# Editing a nanobody against a Saprospirales endonuclease domain-containing protein

The target is an endonuclease domain-containing protein from Saprospirales, possibly just one domain of it: MSYKTVLELARWMRTNPTPAEQIFWSKVRNKKFYGLKFYRQYIIEHSNILGSKSFFISDFYCHQGKTIIEIDGDIHHYQMEYDQLREERLIEMEYNILRFENDLVLNNWNAVESELKRKLLL

The starting binder is a 123-residue nanobody (VHH): QVQLVETGGGLVQAGGSLRLSCAASGSTSSLFAIGWFRQAPGKEREFVATIISSGGPTYYADSVKGRFTISRDNGKNMVYLQMHSLKPEDTAIYYCAAISSKHAFDPEDYGYWGQGTQVTVSS

Backbone model:
């Protein structure tokens, strides 16, 4: 898939957020989270094999600590093996990955905030 | 779970047209995208087109742009591939496939596949 196509998809996803993504964004947008800038639907090239590029679109990203933030439902999927390989590539690229369950973001922002502070500010 | 069934394949002369249909059934509300792949004899399976299931954008392989159109009927869980100006190089088994993950369109992200329908374009 071309970068242009991935960019169009990311733009569409920013205008069509999940409820948990809406809540997360409402708390961190405009540098409201301790002056840090967050990005939505951030595009990362995670592989380039002989000019064939693969991309990952993260739910959120913060340059502080090179941190990817994923907001996931409870996932027990057939795609776990490929997701693991992609995650290993991201870790090898020195990204840090934080995951939050949808329910935590929806129902307990204080817990999300505490973990974000711990990872991003200390 | 999700089941995908393709119809509409067949034999057509070069320059002709065909419309492929993909009927999705089961837990279809969880799907992020539905698309088409094709595989010619002795070749790797390749991407053709995809449409975001919630009414979002469409995407095409360069080899089919301007000739193929993907569309959906939101009320019937149907996805269509309208093919025009067909060439012998378009001869393949065409597969309907679907993604439940919203993170990427890597071929490995397609977790549901149909049985395939043969399209043969004669010269």
């Amino acid at each position: 898939m071309s970068y242009k196509t991935v960019l169009e998809l990311a733009r569409w996803m920013r205008t069509n957020p999940t409820p948990a993504e809406q809540i997360f964004w409402s708390k961190v947008r405009n540098k409201k989270f301790y002056g840090l800038k967050f990005y939505r639907q951030y595009i990362i090239e995670h592989s380039n094999i002989l000019g064939s590029k693969s991309f990952f679109i993260s739910d959120f990203y913060c340059h502080q600590g090179k941190t990817i933030i994923e907001i996931d439902g409870d996932i027990h999927h057939y795609q776990m093996e490929y997701d693991q390989l992609r995650e290993e590539r991201l870790i090898e690229m020195e990204y840090n990955i934080l995951r939050f369950e949808n329910d935590l973001v929806l129902n307990n922002w204080n817990a999300v905030e505490s973990e974000l502070k711990r990872k991003l500010l200390l | 779970q999700v089941q995908l069934v393709e119809t509409g394949g067949g034999l057509v002369q070069a320059g002709g047209s065909l419309r492929l249909s993909c009927a999705a059934s089961g837990s279809t509300s969880s799907l992020f995208a539905i698309g088409w792949f094709r595989q010619a004899p002795g070749k790797e399976r390749e991407f053709v087109a995809t449409i975001i299931s919630s009414g979002g954008p469409t995407y095409y392989a360069d080899s089919v742009k301007g000739r193929f159109t993907i569309s959906r009927d939101n009320g019937k869980n149907m996805v269509y591939l309208q093919m025009h100006s067909l060439k012998p190089e378009d001869t393949a088994i065409y597969y309907c496939a679907a993604i439940s993950s919203k993170h990427a369109f890597d071929p490995e992200d397609y977790g549901y596949w149909g049985q395939g329908t043969q399209v043969t374009v004669s010269s």

Numbering runs sequentially along each chain, without an antibody scheme. All structures and binding outcomes here are computed, not measured.

The site includes a helical face with target Thr5, Leu9 and Trp12, initially covered by binder Phe32, Ile52, Pro57, Tyr59 and Phe105. The binder's CDR3 also reaches the strand at target Phe56 and Ile57, the acidic Glu21, Asp59 and Glu70, and a helix bearing Tyr82 and Arg86. Each design is compared with the parent, meaning the best design so far.

## Lys102Arg

On this prediction, Lys102Arg in CDR3 would make binding stronger. Lysine forms salt bridges with target Glu21 and Asp59. Arginine keeps only the Glu21 bridge but lies against Met13 and Thr18, while binder Phe32 gains contact with target Trp12. The broader side chain may add useful packing while preserving the charge. This becomes the parent.

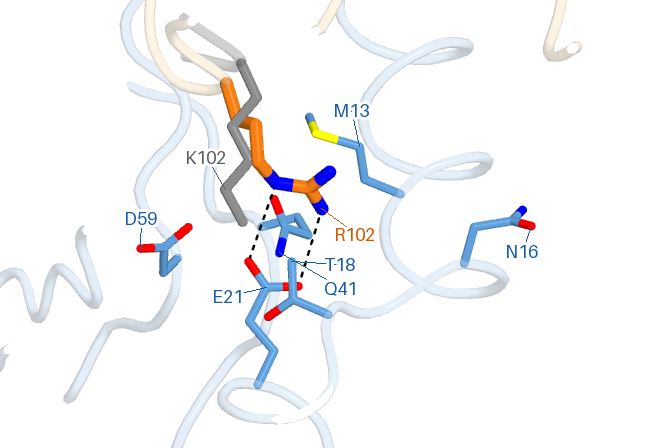
Lys102Arg near target Met13, Thr18, Glu21 and Asp59, with the old side chain gray, the new one orange and target residues blue. Dashes in these pictures mark polar contacts in a single prediction; the text goes by what most predictions agree on, which may be fewer bonds.

## Phe32Leu + Asp106Glu + Tyr112Glu

Probably, these edits leave the binder holding the target far less tightly. In the parent, CDR1's Phe32 covers target Leu9, Trp12 and Met13, and CDR3's Asp106 hydrogen-bonds to target Ser54 and Tyr82. Tyr112 has no steady contact. The model cannot place the variant reliably, so no single edit can be blamed. The parent stays.

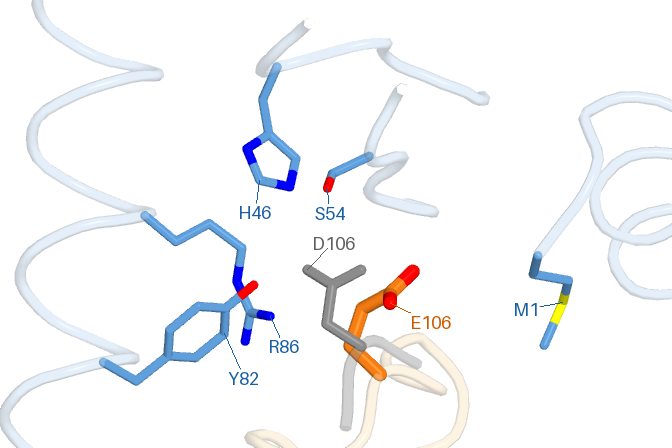
Asp106Glu with target His46, Ser54, Tyr82 and Arg86.

## Asp106Gly

Asp106Gly greatly weakens predicted binding. Glycine gives up the hydrogen bonds to target Ser54 and Tyr82. Binder Glu108 picks up the Ser54 bond, but binder Phe32 and Asp109 lose contact with target Trp12 and Tyr82, respectively. In this pose, the aspartate seems to anchor the loop, and the parent keeps it.

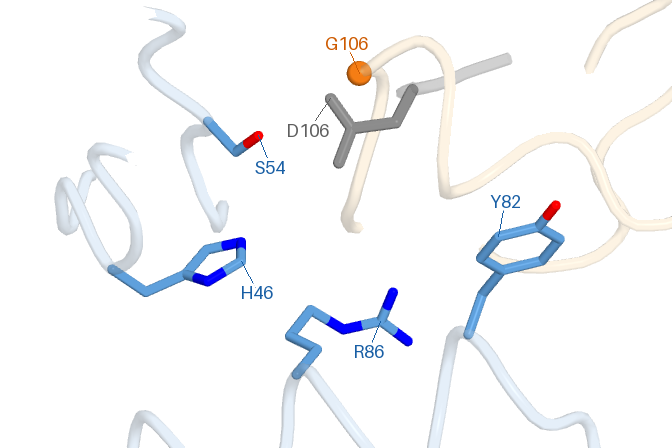
Asp106Gly with target His46, Ser54, Tyr82 and Arg86.

## Tyr59Lys

The prediction for Tyr59Lys in CDR2 is weaker binding. Tyrosine rests on target Thr5 and Leu9, whereas lysine only grazes Thr5, and binder Phe32 also loses Leu9. A flexible, charged side chain is probably a poor cover for this nonpolar patch. The edit is dropped.

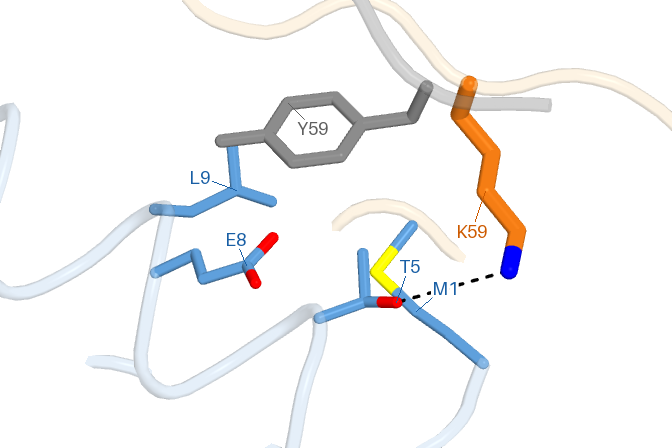
Tyr59Lys with target Met1, Thr5, Glu8 and Leu9.

## Pro57Glu + His103Arg + Tyr110Trp

This combination probably leaves the binder gripping more tightly. CDR3's His103 lies against target Phe56 and Glu70 and hydrogen-bonds to the Ile57 backbone. In a shifted pose, Arg103 instead forms salt bridges with target Glu70 and Asp83, despite nearby Arg86 and Arg99.

CDR2's Glu57 keeps proline's contact with target Trp12 and adds a hydrogen bond. Trp110 brushes target Tyr82, while binder Asp106 loses its bond to that residue. The charge pairing is a plausible contributor, but none of the edits is tested alone. All three carry forward.

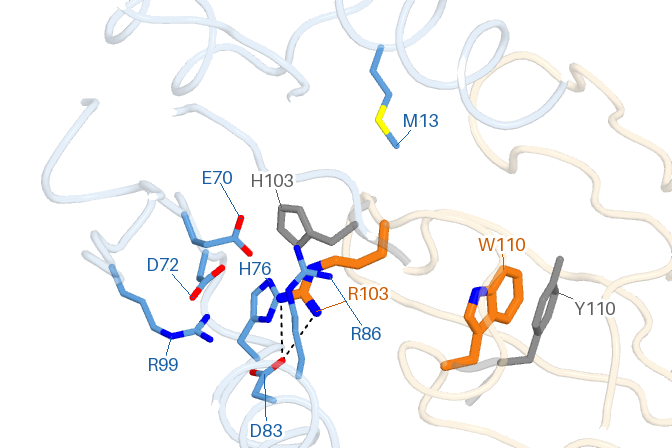
His103Arg and Tyr110Trp with target residues including Glu70, Asp72, Asp83 and Arg86.

## Ser54Gly

Ser54Gly in CDR2 greatly weakens modelled binding. The binder's serine only skims target Trp12, and glycine has no steady contact. So small a change in contacts does not explain the loss, though glycine may loosen the loop. Serine stays.

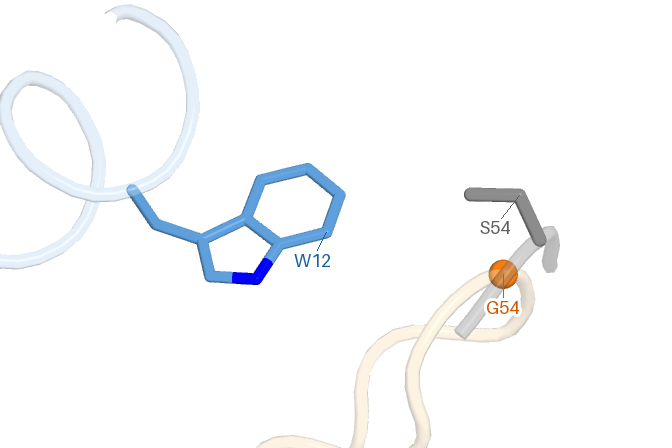
Binder Ser54Gly beside target Trp12.

## Ser30Thr + Ser100Pro + Asp109Glu

On this prediction, these edits would make binding much weaker. In the parent, CDR1's Ser30 has no steady contact. In CDR3, Ser100 grazes target Gln79, and Asp109 touches target Phe56 and pairs with Arg86. Proline could distort the loop, or the longer acid could misplace its charge, but the variant has no dependable pose to check. The parent stays.

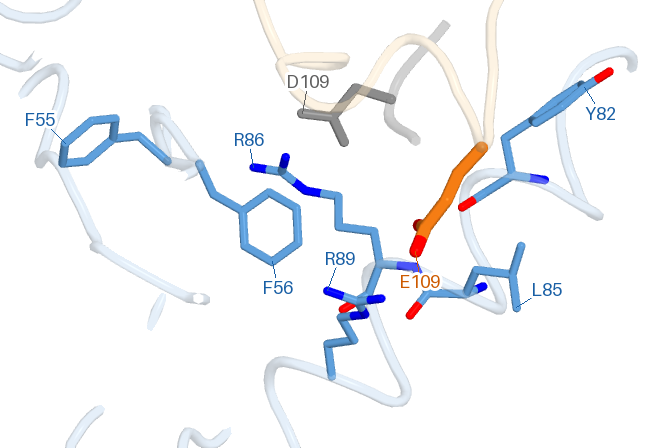
Asp109Glu, with the variant laid onto the earlier design's pose, near target Phe56, Tyr82 and Arg86.

## Ser100Arg + Asp106Gly + Pro107Val

These CDR3 edits are expected to leave the binder holding on more tightly. Arg100 reaches target Tyr78, Gly106 gives up aspartate's hydrogen bond to target His46, and position 107 still has no steady contact. The pose shifts: framework Phe47 meets target Thr5 and framework Asp62 pairs with target Lys4, while binder Arg102 loses Thr18 and Glu21.

Asp106Gly was costly alone, but here both the parent and the accompanying edits differ, so its effect probably depends on context. All three edits carry forward.

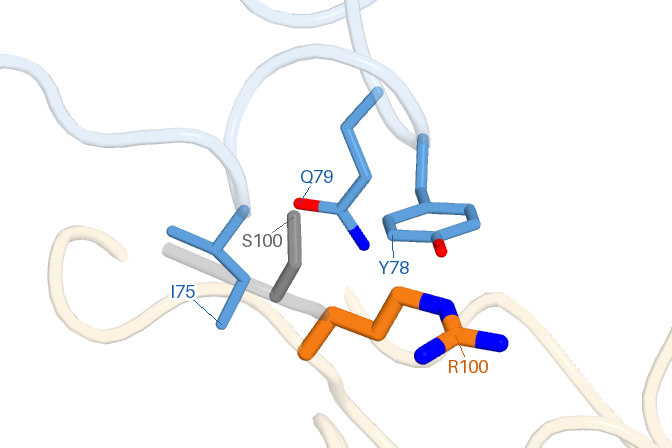
Ser100Arg with target Ile75, Tyr78 and Gln79.

## Ser30Gln + Phe32Tyr + Arg100Ile

This set sharply weakens predicted binding. In the parent, Ser30 has no steady contact, Phe32 sits against target Trp12 and Met13, and Arg100 against target Tyr78. A hydroxyl may suit that nonpolar spot poorly, and isoleucine has less reach than arginine. With no trustworthy pose, both explanations are guesses. The parent stays.

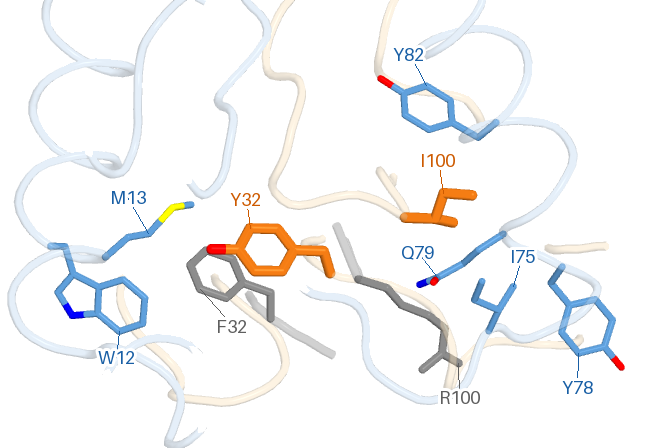
Arg100Ile and Phe32Tyr with target residues including Trp12, Met13 and Tyr78.

## Ser30Asn + Phe32Leu + Tyr112Trp

On this prediction, these edits would leave binding about the same. Leu32 keeps target Trp12 but loses Met13. Position 30 remains out of steady contact, and Trp112 loses tyrosine's faint touch on target Tyr78. New hydrogen bonds from binder Arg103, Phe105 and Glu108 may compensate. Leucine looks tolerable at 32 here, but the parent is retained.

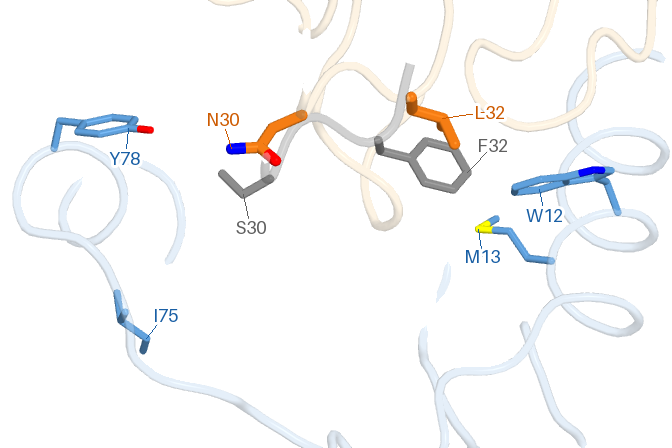
Phe32Leu and Ser30Asn with target Trp12, Met13, Ile75 and Tyr78.

## Tyr59Ile

Probably, Tyr59Ile leaves the binder attached more tightly. Isoleucine touches target Glu8 and Leu9, just as tyrosine does in this parent. The gains are nearby: binder Ile52 reaches Leu9, Asp62 settles against target Lys4, and framework Lys65 pairs with Glu8, although Phe105 loses target Met1. Unlike lysine, isoleucine keeps the nonpolar cover, and its compactness may let neighbors approach. This becomes the parent.

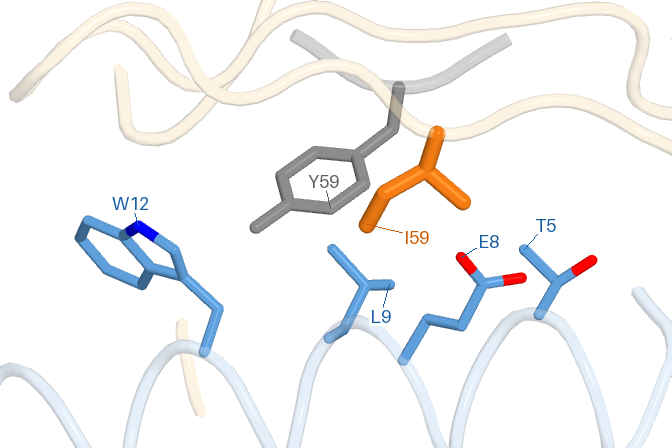
Tyr59Ile with target Thr5, Glu8, Leu9 and Trp12.

## Ala104Phe + Phe105Tyr + Gly106Tyr

These CDR3 edits greatly weaken computed binding. The pose shifts, and position 104 moves from target Phe56 and Tyr82 to Leu9, Trp12 and Met13. Tyr105 keeps phenylalanine's packing but loses its backbone hydrogen bond with target Phe55. Tyr106 reaches target Phe56 and Arg86 and bonds to the Ile57 backbone.

Meanwhile, binder Phe32, Ile52 and Ile59 each lose contact with part of the target helix. The added bulk seems to disturb the existing fit. The parent stays.

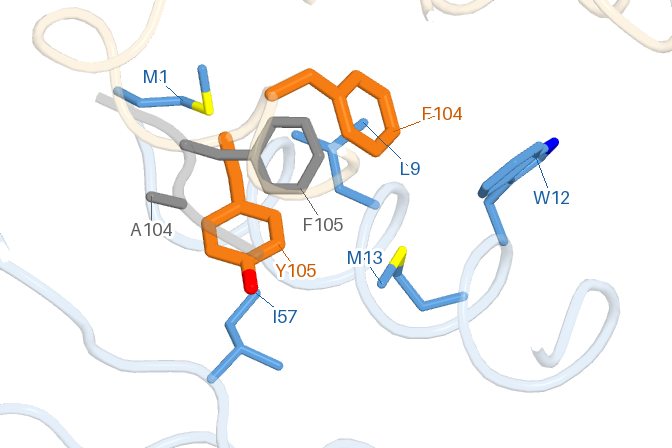
Phe105Tyr and Ala104Phe, with the old binder laid onto the new pose, near target Leu9, Trp12, Met13 and Ile57.

## Gly106Phe

The model expects Gly106Phe to make binding much weaker. Glycine sits lightly against target Met1, Lys53, Ser54 and Phe55, and the variant cannot be positioned with confidence. There may be no room for a ring, or this loop shape may need glycine's backbone freedom. Glycine stays.

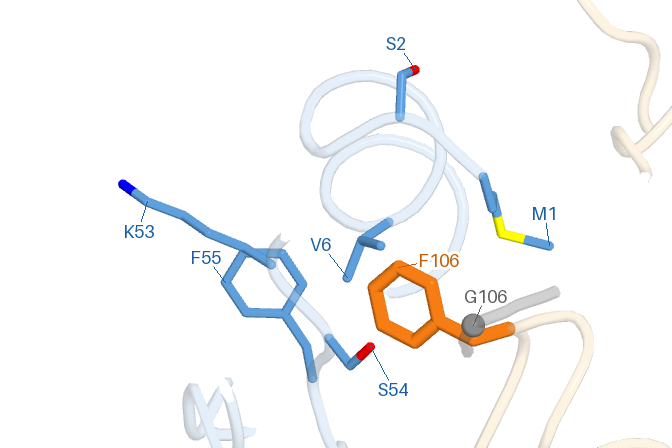
Gly106Phe with target Met1, Lys53, Ser54 and Phe55.

## Ser101Arg

Ser101Arg in CDR3 probably leaves the binder holding far less tightly. Serine only brushes target Tyr82, while arginine forms salt bridges with Asp72 and Asp83. However, binder Ile52 loses target Leu9, Phe105 loses Met13, and Arg103 loses its backbone bond to Arg86. The new charge pairs apparently do not repay that disruption. The edit is dropped.

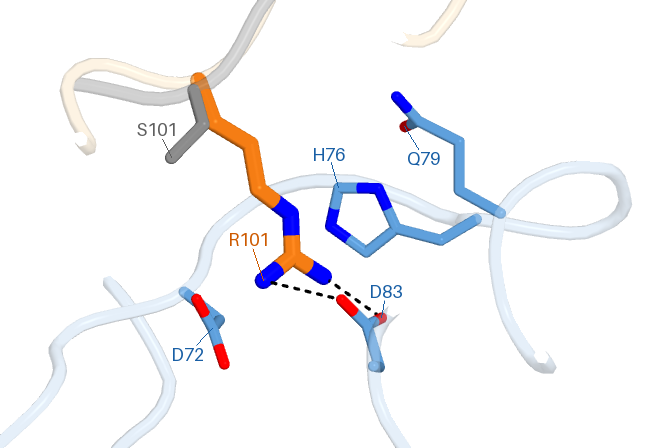
Ser101Arg, with the old binder laid onto the new pose, near target Asp72, His76, Gln79 and Asp83.

## Ser101Trp

Ser101Trp weakens predicted binding. Tryptophan lies against target Gln79 and Asp83, and binder Arg102 regains its salt bridge with target Glu21. These gains do not explain the outcome. Taken with the arginine result, it suggests that position 101 prefers a small side chain, and serine stays.

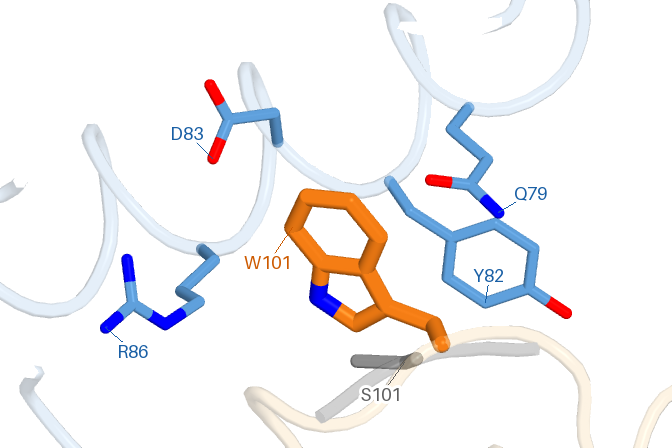
Ser101Trp with target Gln79, Tyr82, Asp83 and Arg86.

## Glu57Pro + Ile59Tyr + Arg103His

On this prediction, restoring these starting residues would make binding much weaker. Pro57 still meets target Trp12, and Tyr59 covers Thr5, Glu8 and Leu9. His103 keeps the backbone pairing with target Ile57 and hydrogen-bonds to Glu70, but lacks arginine's salt bridges to Asp59, Glu70 and Asp72. The pose shifts, and framework Phe47 and Asp62 lose target Thr5 and Lys4. The lost charge pairing probably matters, though its share is not isolated. The parent stays.

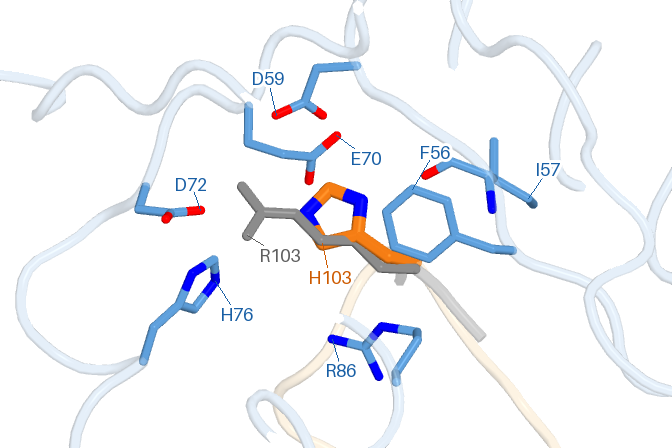
Arg103His with target Phe56, Ile57, Asp59, Glu70 and Asp72.

## The final design and what the target wants

The best design is the one produced by Tyr59Ile: QVQLVETGGGLVQAGGSLRLSCAASGSTSSLFAIGWFRQAPGKEREFVATIISSGGETIYADSVKGRFTISRDNGKNMVYLQMHSLKPEDTAIYYCAAIRSRRAFGVEDWGYWGQGTQVTVSS

It carries Pro57Glu + Tyr59Ile + Ser100Arg + Lys102Arg + His103Arg + Asp106Gly + Pro107Val + Tyr110Trp. It is predicted to bind far more strongly than the start, with a confidently modelled interface.

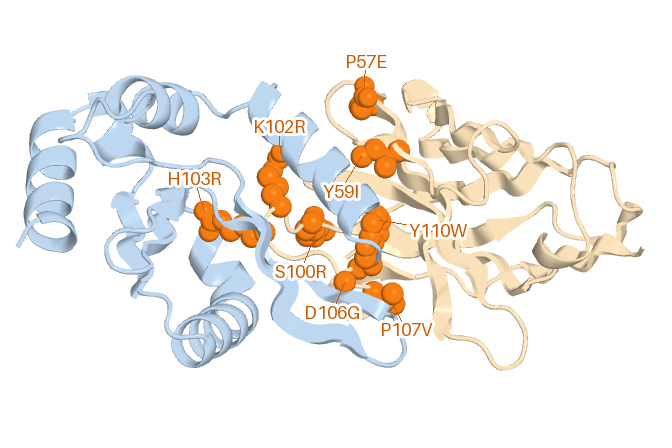
The whole final complex, with the target pale blue, the binder pale orange and side chains that differ from the start as orange spheres.

The predictions favor nonpolar cover over target Leu9, Trp12 and Met13, supplied by binder Phe32, Ile52, Ile59 and Phe105. Binder Ser54 and Glu57 flank Trp12, and arginine is preferred over lysine at 102, beside Met13. Framework Phe47 covers target Met1 and Thr5, while Asp62 and Lys65 complement target Lys4 and Glu8.

In CDR3, the favored designs have arginine at 103 facing target Asp59, Glu70 and Asp72, although that edit is only tested in combinations. The backbones of binder 103 and 105 pair with target Ile57 and Phe55, and the surrounding positions 101, 104 and 106 stay small.

The predictions argue against lysine at 59, glycine at 54, large side chains at 101 and, in the final pose, aromatics at 106. Extra contacts are not enough if they disturb the fit along the target's helix and strand.